Student: A phenylalanine sits in a loop between two strands of our target, the major curlin subunit of Enterobacteriaceae. How does the starting minibinder meet it?

The target sequence: MTITQHGGGNGADVGQGSDDSSIDLTQRGFGNSATLDQWNGKNSEMTVKQFGGGNGAAVDQTASNSSVNVTQVGFGNNATAHQY

The starting binder: SNTINITAVNGAGLPPEGLEKAVAILLAFAKMSEKEIRRFLRDAFGVPEDDEEIIKRFRRLIKKFANASPKEQPKVIAEMAAFVKELVALLDS

Modelled complex:
């Protein structure tokens, strides 16, 4: 799991309990928020990139051999992904 | 294998909740001193503090937003988002 935060006021709540799996979160700017949960899977990938301000992402991944990619550029974008 | 891809770049039009958040962020930028702006752009996007062109463009957009009517605000938010996209592209070069 890799969490990279640049700027101020960025927040992340990340939980990982999947085998041979990865989470890569990058936040650049101000006030970006991510809630990322990766559980009960195998060989799963999660990549979240938030560039700007006030972007929100919520990802819940329990699927195996699967990937979720979220990219937000700008201000006030919200994204939700559920992959089971 | 399954893949979910979500890509959002502000163009025009945000739902009300997103617009409120965007407005709050840009108004916060309007309260920043020039020194704070330089430090923020360096910390967030790797902009050298003496890159006067990029800094001037950011300050110009902030001022444009501060002077915008509510009807104009979504357009200026989109302009700022495009500027952020440019900064991200420079990091990748």
């Amino acid at each position: 799991m890799t969490i990279t935060q640049h700027g101020g006021g960025n927040g992340a709540d990340v939980g990982q309990g999947s085998d041979d799996s990865s989470i890569d979160l990058t936040q650049r700017g101000f006030g970006n928020s991510a809630t990322l949960d990766q559980w009960n899977g195998k060989n799963s990938e999660m990549t979240v990139k938030q560039f700007g301000g006030g972007n929100g992402a919520a990802v819940d991944q329990t699927a195996s051999n699967s990937s979720v990619n979220v990219t937000q550029v700008g201000f006030g974008n919200n994204a939700t992904a559920h992959q089971y | 294998s399954n893949t979910i891809n979500i890509t959002a770049v502000n163009g025009a039009g945000l739902p009300p909740e997103g617009l409120e958040k965007a407005v709050a962020i840009l108004l916060a930028f309007a309260k920043m001193s020039e020194k704070e702006i330089r430090r923020f752009l360096r910390d967030a996007f790797g902009v050298p503090e003496d890159d006067e062109e990029i800094i001037k463009r950011f300050r110009r957009l902030i001022k444009k937003f501060a002077n915008a009517s509510p009807k104009e605000q979504p357009k200026v938010i989109a302009e700022m988002a495009a500027f952020v996209k440019e900064l991200v592209a420079l990091l990748d070069s």

Tutor: That is the target's Phe75, surrounded by the binder's Ala22, Ile25, Leu26, Phe29, Met80 and Val84. The binder's first strand pairs with the target's Ser67 to Val73, while its second helix lies against the target's Arg28, Gly29 and Phe30. All structures and binding outcomes here are computed, not measured.

Student: Briefly, what does the first trial, I4Y+A8S+L91Y, do to predicted binding?

Tutor: It impairs it. The strand pairing survives, but binder Tyr4 touches the target's Ala81 instead of Gln83, and Ser8 adds contact with target Gln72. Tyr91 loses the leucine's packing against target Arg28. That loss may matter, though no mutation is isolated.

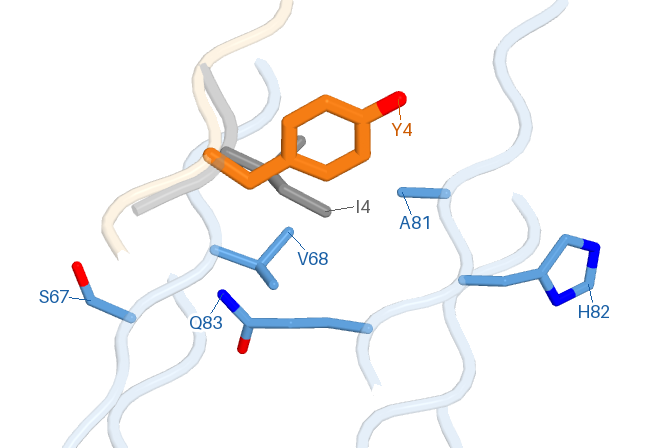
I4Y beside target Val68, Ala81 and Gln83, with the old side chain gray, the new one orange and the target's residues blue. These views use one predicted model apiece and draw its polar contacts as dashes; the text goes by what most predictions agree on, which may be fewer bonds.

Student: If we swap in G18T, is the binder expected to hold on any differently?

Tutor: Not really. The binder's glycine only grazes the target's loop, whereas threonine packs against target Gly76 and hydrogen-bonds to its backbone. An added bond need not pay, perhaps because water already satisfies these groups.

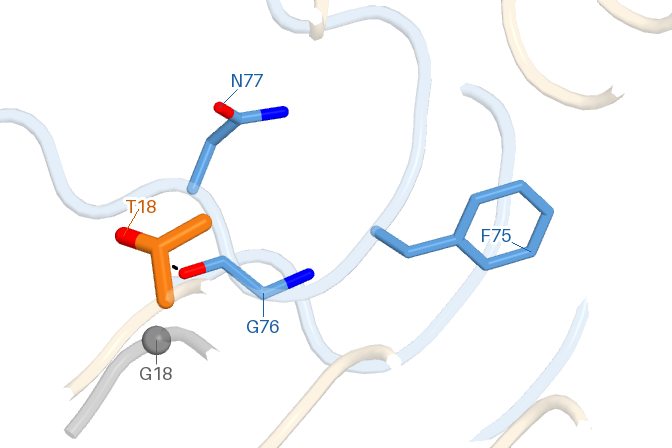
G18T beside target Phe75, Gly76 and Asn77.

Student: Does A81F strengthen or weaken the modelled complex?

Tutor: It weakens it greatly. Binder Ala81, in the fourth helix, sits just off the target's Val73, Gly74 and Phe75. With phenylalanine, no reliable bound arrangement emerges, so crowding by the ring is only a plausible guess.

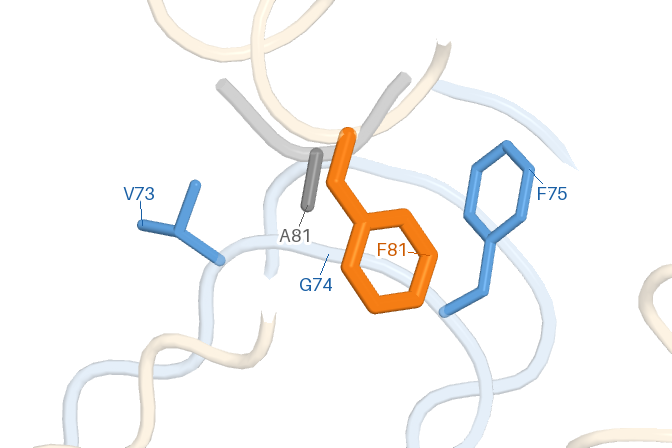
A81F with target Val73, Gly74 and Phe75.

Student: Good or bad for predicted binding: I6F+N10M+L26D?

Tutor: Very bad. Binder Phe6 keeps the strand pairing and reaches target Ala79. But Met10 loses the asparagine's hydrogen bonds to target Asn77 and the Phe75 backbone, and Asp26 all but leaves the Phe75 ring that leucine covers. Either loss could contribute.

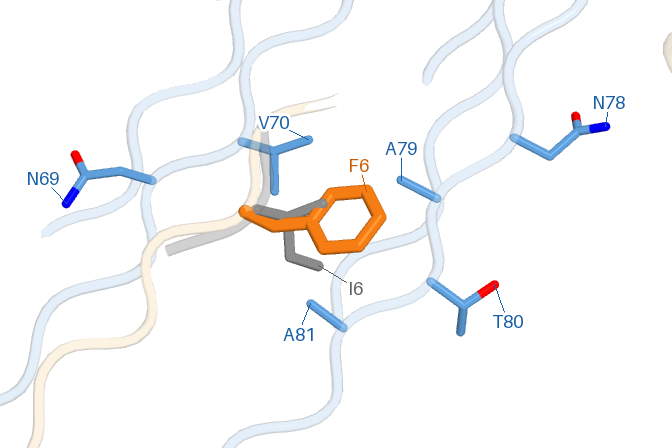
I6F near target Val70, Ala79 and Ala81.

Student: How does A44L fare against the incumbent, the best design so far, in the predictions?

Tutor: Far worse. This second-helix position keeps its backbone hydrogen bond to target Arg28, and leucine adds packing on His6, Arg28 and Gly29. Yet binder Phe40 loses target Gly29, and binder Phe45 loses both Arg28 and Gly29. The larger side chain seems to displace its neighbours.

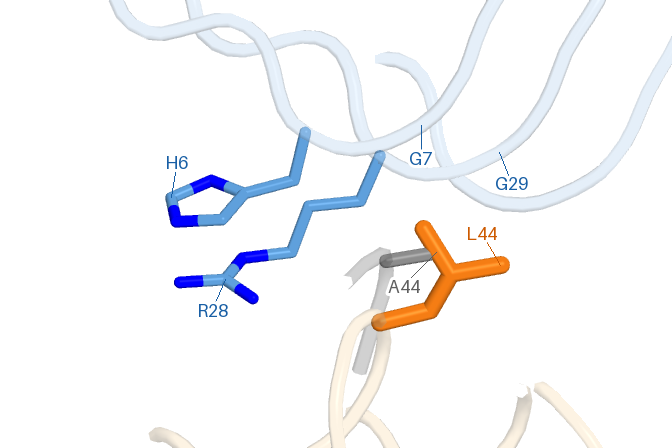
A44L beside target His6, Arg28 and Gly29.

Student: What is the predicted effect of A8L+F40H+V84D on binding?

Tutor: It impairs it severely. Binder Leu8 adds contact with target Gln72 and Ala79, but His40 gives up target Phe30. Asp84 keeps only Phe75 of the target's Phe51, Val73 and Phe75 patch. A charge among those nonpolar groups is probably costly, though the blame may be shared.

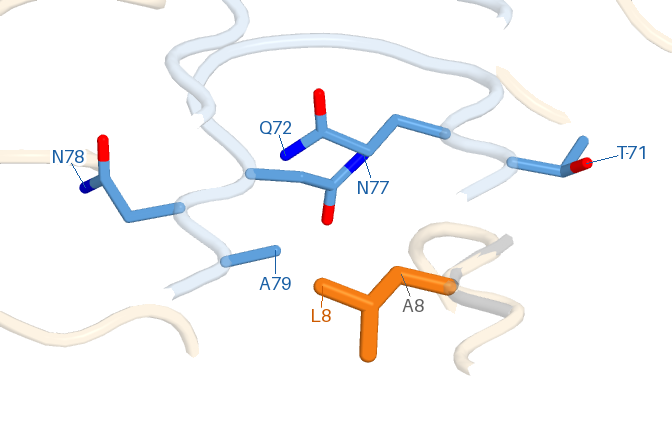
A8L near target Gln72, Asn77 and Ala79.

Student: With V84Q, is the binder predicted to hold on differently?

Tutor: Yes, it loses some hold. Glutamine hydrogen-bonds to the target's Gly74 backbone but abandons Phe51 and Val73, and binder Asn10 loses its backbone pairing with Val73. The polar bond apparently cannot replace valine's nonpolar fit.

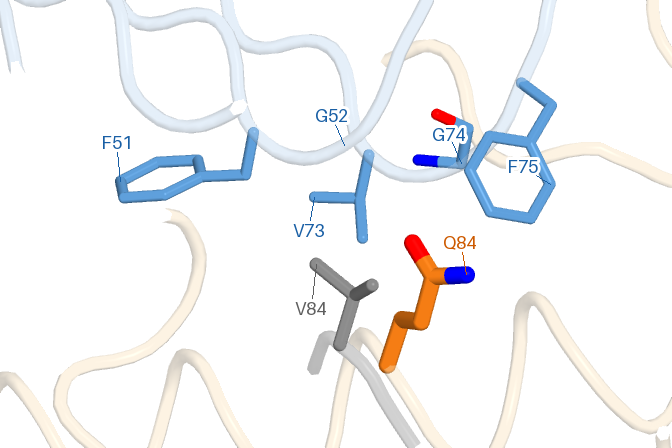
V84Q among target Phe51, Val73, Gly74 and Phe75.

Student: Does V84P strengthen or weaken the computed complex?

Tutor: It weakens it sharply. Proline still touches target Phe51 and Phe75, trading Val73 for Gly52, while binder Phe29 loses Phe75. Proline lacks the backbone hydrogen that a helix uses for bonding, so it may distort the binder's fourth helix.

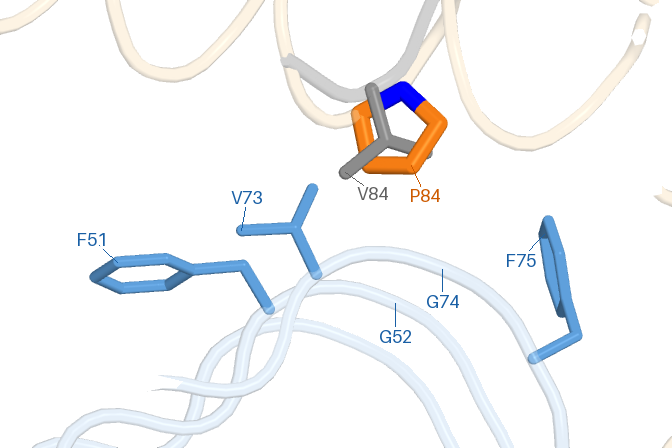
V84P among target Phe51, Gly52, Val73 and Phe75.

Student: Is I25V good or bad for predicted binding?

Tutor: Good, and it joins the incumbent. In the binder's first helix, valine touches the same target residues as isoleucine, Phe30, Gly53 and Phe75, and binder Val84 gains target Gly52. Removing a methyl group may let the helices settle closer.

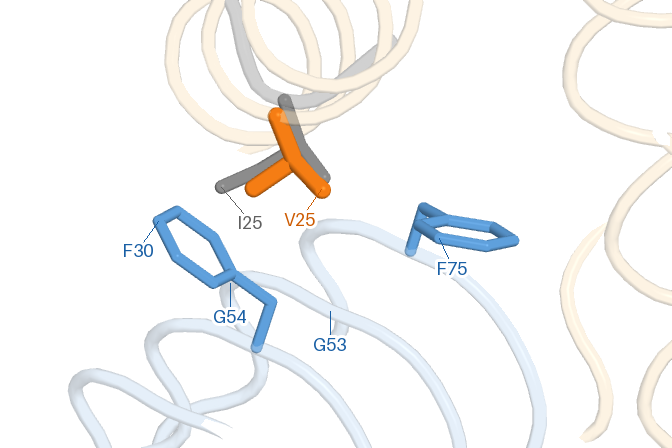
I25V facing target Phe30, Gly53 and Phe75.

Student: How is A8Q expected to fare against the new incumbent?

Tutor: About equally, so it is set aside. Glutamine keeps alanine's strand pairing and contact with target Asn77, adding hydrogen bonds to the target's Gln72 and Asn78 backbone. The cost of immobilizing a flexible side chain may cancel that gain.

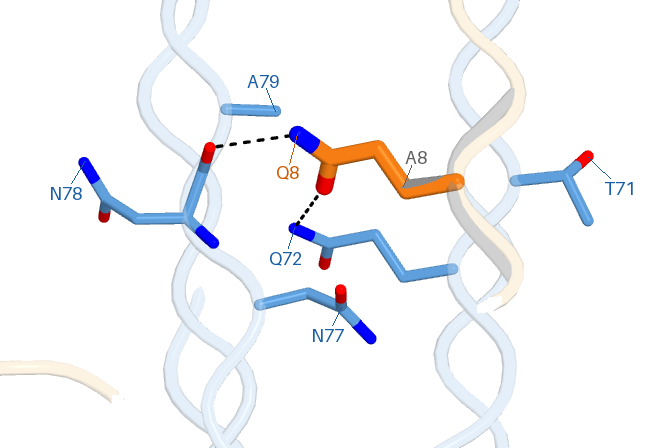
A8Q beside target Gln72, Asn77 and Asn78.

Student: Briefly, L14I and predicted binding?

Tutor: It improves it, and is carried forward. Leucine in this binder loop hardly reaches the target, and isoleucine makes no consistent contact. Nearby, however, binder Pro16 now packs on target Gly76, and binder Gly18 forms a backbone hydrogen bond with it. The benefit is probably indirect, through the loop's shape.

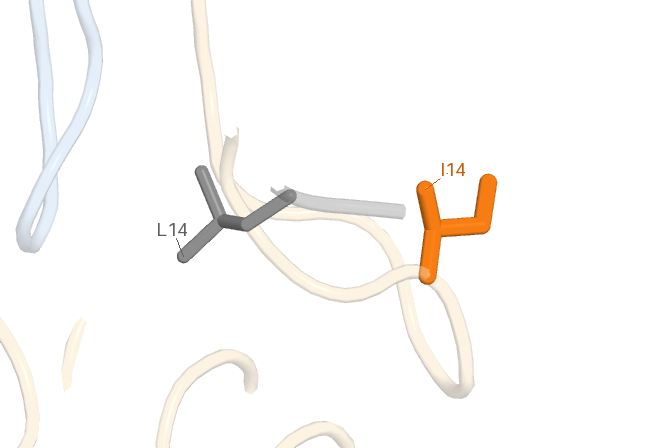
L14I, with the old binder laid onto the new pose and no target residue close enough to be drawn.

Student: If we swap in F45W, does the predicted hold change?

Tutor: Yes, it loosens. Tryptophan keeps phenylalanine's packing on target Arg28 and Gly29, reaches Gly52 and hydrogen-bonds to the Arg28 backbone. But binder Pro16 and Gly18 lose target Gly76, and binder Val84 loses target Phe51. The bigger ring may shift the whole binder.

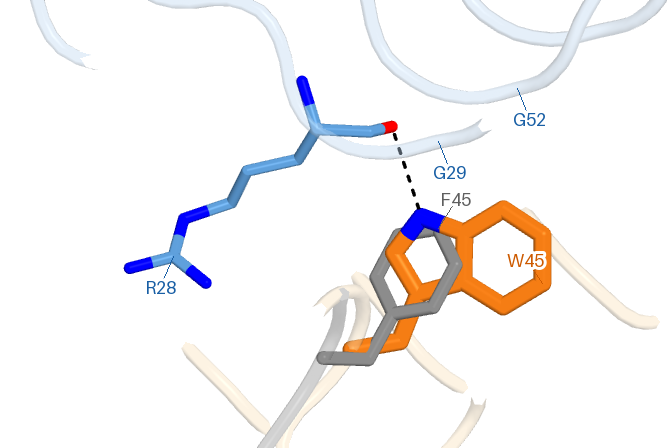
F45W beside target Arg28, Gly29 and Gly52.

Student: Does F40L+D43E+V84P strengthen or weaken the modelled complex?

Tutor: It weakens it greatly. Binder Leu40 keeps target Phe30 but loses Gly29, and Glu43, like the aspartate, only skims target His6 and Gly7. Pro84 keeps valine's contacts and adds target Val73, while binder Ile77 loses target Phe75. Proline is the main suspect, given its earlier result alone.

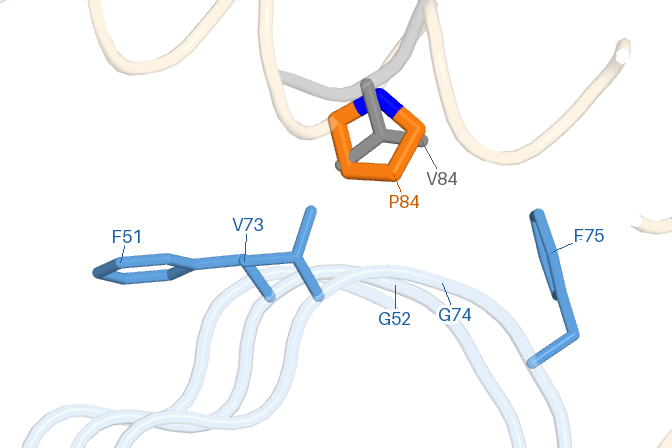
V84P with target Phe51, Gly52, Val73 and Phe75.

Student: Good or bad in the predictions: A8Q+V9Q+F45Y?

Tutor: Good, and all three join the incumbent. Binder Gln8 again hydrogen-bonds to target Gln72 and the Asn78 backbone, and Gln9 packs on target Val73 as valine does. Tyr45 gives up packing on target Gly29 but hydrogen-bonds to the backbones of Arg28 and Gly52, using a hydroxyl that phenylalanine lacks. A8Q alone makes little difference on an earlier incumbent, which hints at a role for the others without singling either out.

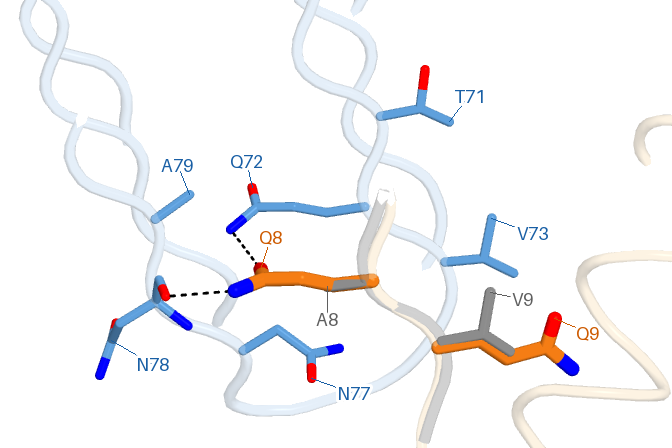
A8Q and V9Q beside target Gln72, Val73, Asn77 and Asn78.

Student: How does I4V+E17L+Y45E fare against this incumbent, as computed?

Tutor: Far worse, with no trustworthy placement on the target. In the incumbent, binder Ile4 packs on target Val68 and Gln83, Glu17 is peripheral, and Tyr45 lies against target Arg28. Losing that ring or shortening the strand's side chain could hurt, but there are no new contacts to judge by.

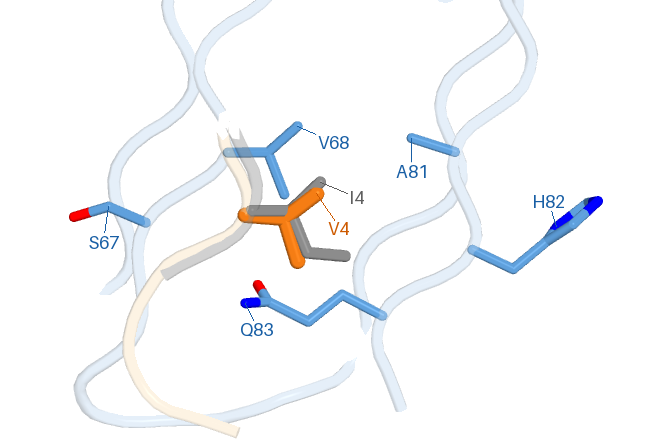
I4V with target Ser67, Val68 and Gln83.

Student: What does N10V do to predicted binding?

Tutor: It impairs it. Binder Asn10, just past the strand, packs on target Gly74 and hydrogen-bonds to Asn77 and the Phe75 backbone. Valine's side chain cannot form those bonds and merely brushes target Val73. Binder Pro16 and Gly18 also lose target Gly76, suggesting that the asparagine anchors this loop.

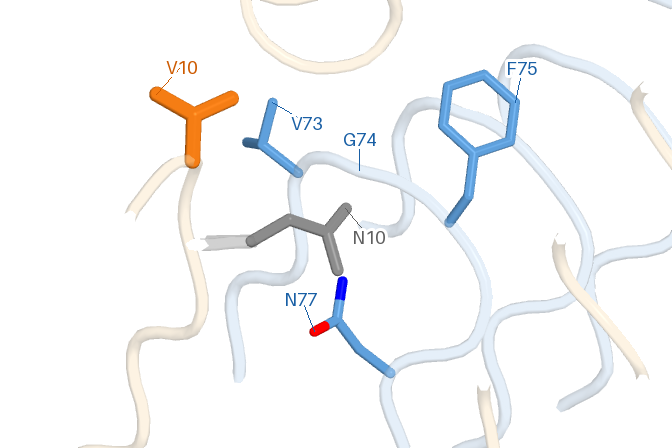
N10V near target Gly74, Phe75 and Asn77.

Student: With S1Y+A22L+D43H, is the binder expected to hold on differently?

Tutor: Yes, it loses much of its hold. Binder Tyr1 gains packing on target Asn65, and His43 loses the aspartate's backbone hydrogen bond to target His6. Leu22 reaches target Phe30 as well as Phe75, but binder Val25 loses target Gly53 and Phe75. Leucine may crowd the pocket, though its effect is not isolated.

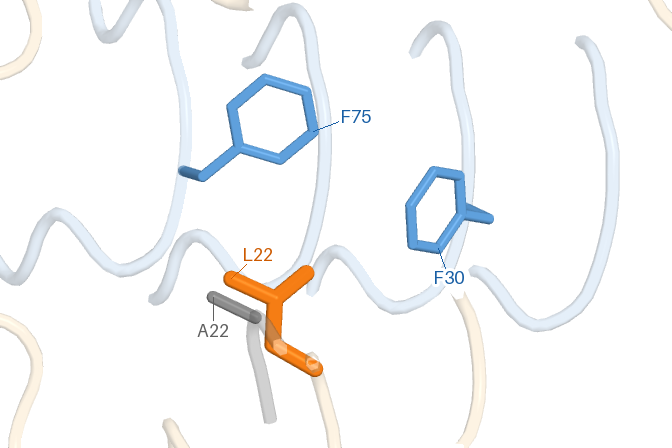
A22L beside target Phe30 and Phe75, with the old binder laid onto the new pose.

Student: Does E17K strengthen or weaken the predicted complex?

Tutor: Neither, and the incumbent stays. Both side chains only graze target Gly76 and Asn78, which may be why reversing the charge matters little. Binder Phe40, Asp43 and Ile77 lose some target contact without an evident cost.

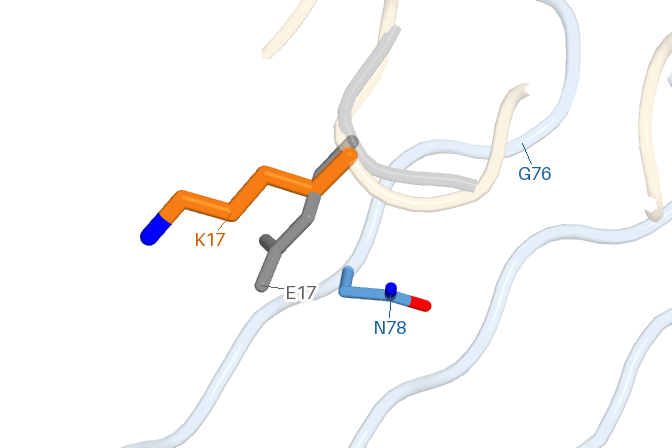
E17K near target Gly76 and Asn78.

Student: Which design comes out best overall?

Tutor: The one carrying A8Q+V9Q+L14I+I25V+F45Y. It is predicted to bind far better than the start, with a confidently modelled interface.

Its sequence: SNTINITQQNGAGIPPEGLEKAVAVLLAFAKMSEKEIRRFLRDAYGVPEDDEEIIKRFRRLIKKFANASPKEQPKVIAEMAAFVKELVALLDS

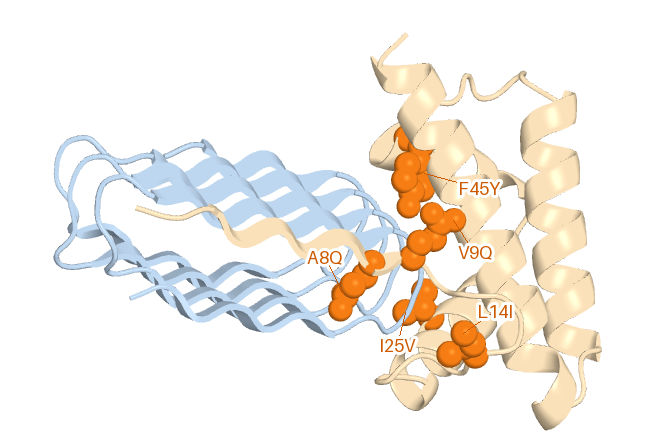
The whole final complex, with the target pale blue, the binder pale orange and the side chains that differ from the start as orange spheres.

Student: So what does this target want from a binder?

Tutor: The predictions favor a strand paired along the target's Ser67 to Val73, with binder Ile4 and Ile6 covering target Val68 and Val70. After it, they favor Asn10 bonding to the target's Phe75 loop, and Ile14, which seems to help the binder's loop meet target Gly76.

Around target Phe75, they favor a snug nonpolar pocket from binder Ala22, Val25, Leu26, Phe29, Ile77, Met80 and Val84, with Val84 also reaching target Phe51. Near target Arg28 to Phe30, the best design uses binder Phe40, a small Ala44 and Tyr45, the last favored together with Gln8 and Gln9.

They disfavor bulky residues at binder positions 44 and 81, tryptophan at 45, polar residues or proline at 84, and nonpolar replacements for Asn10. Extra contacts from one side chain tend not to help when they cost contacts elsewhere.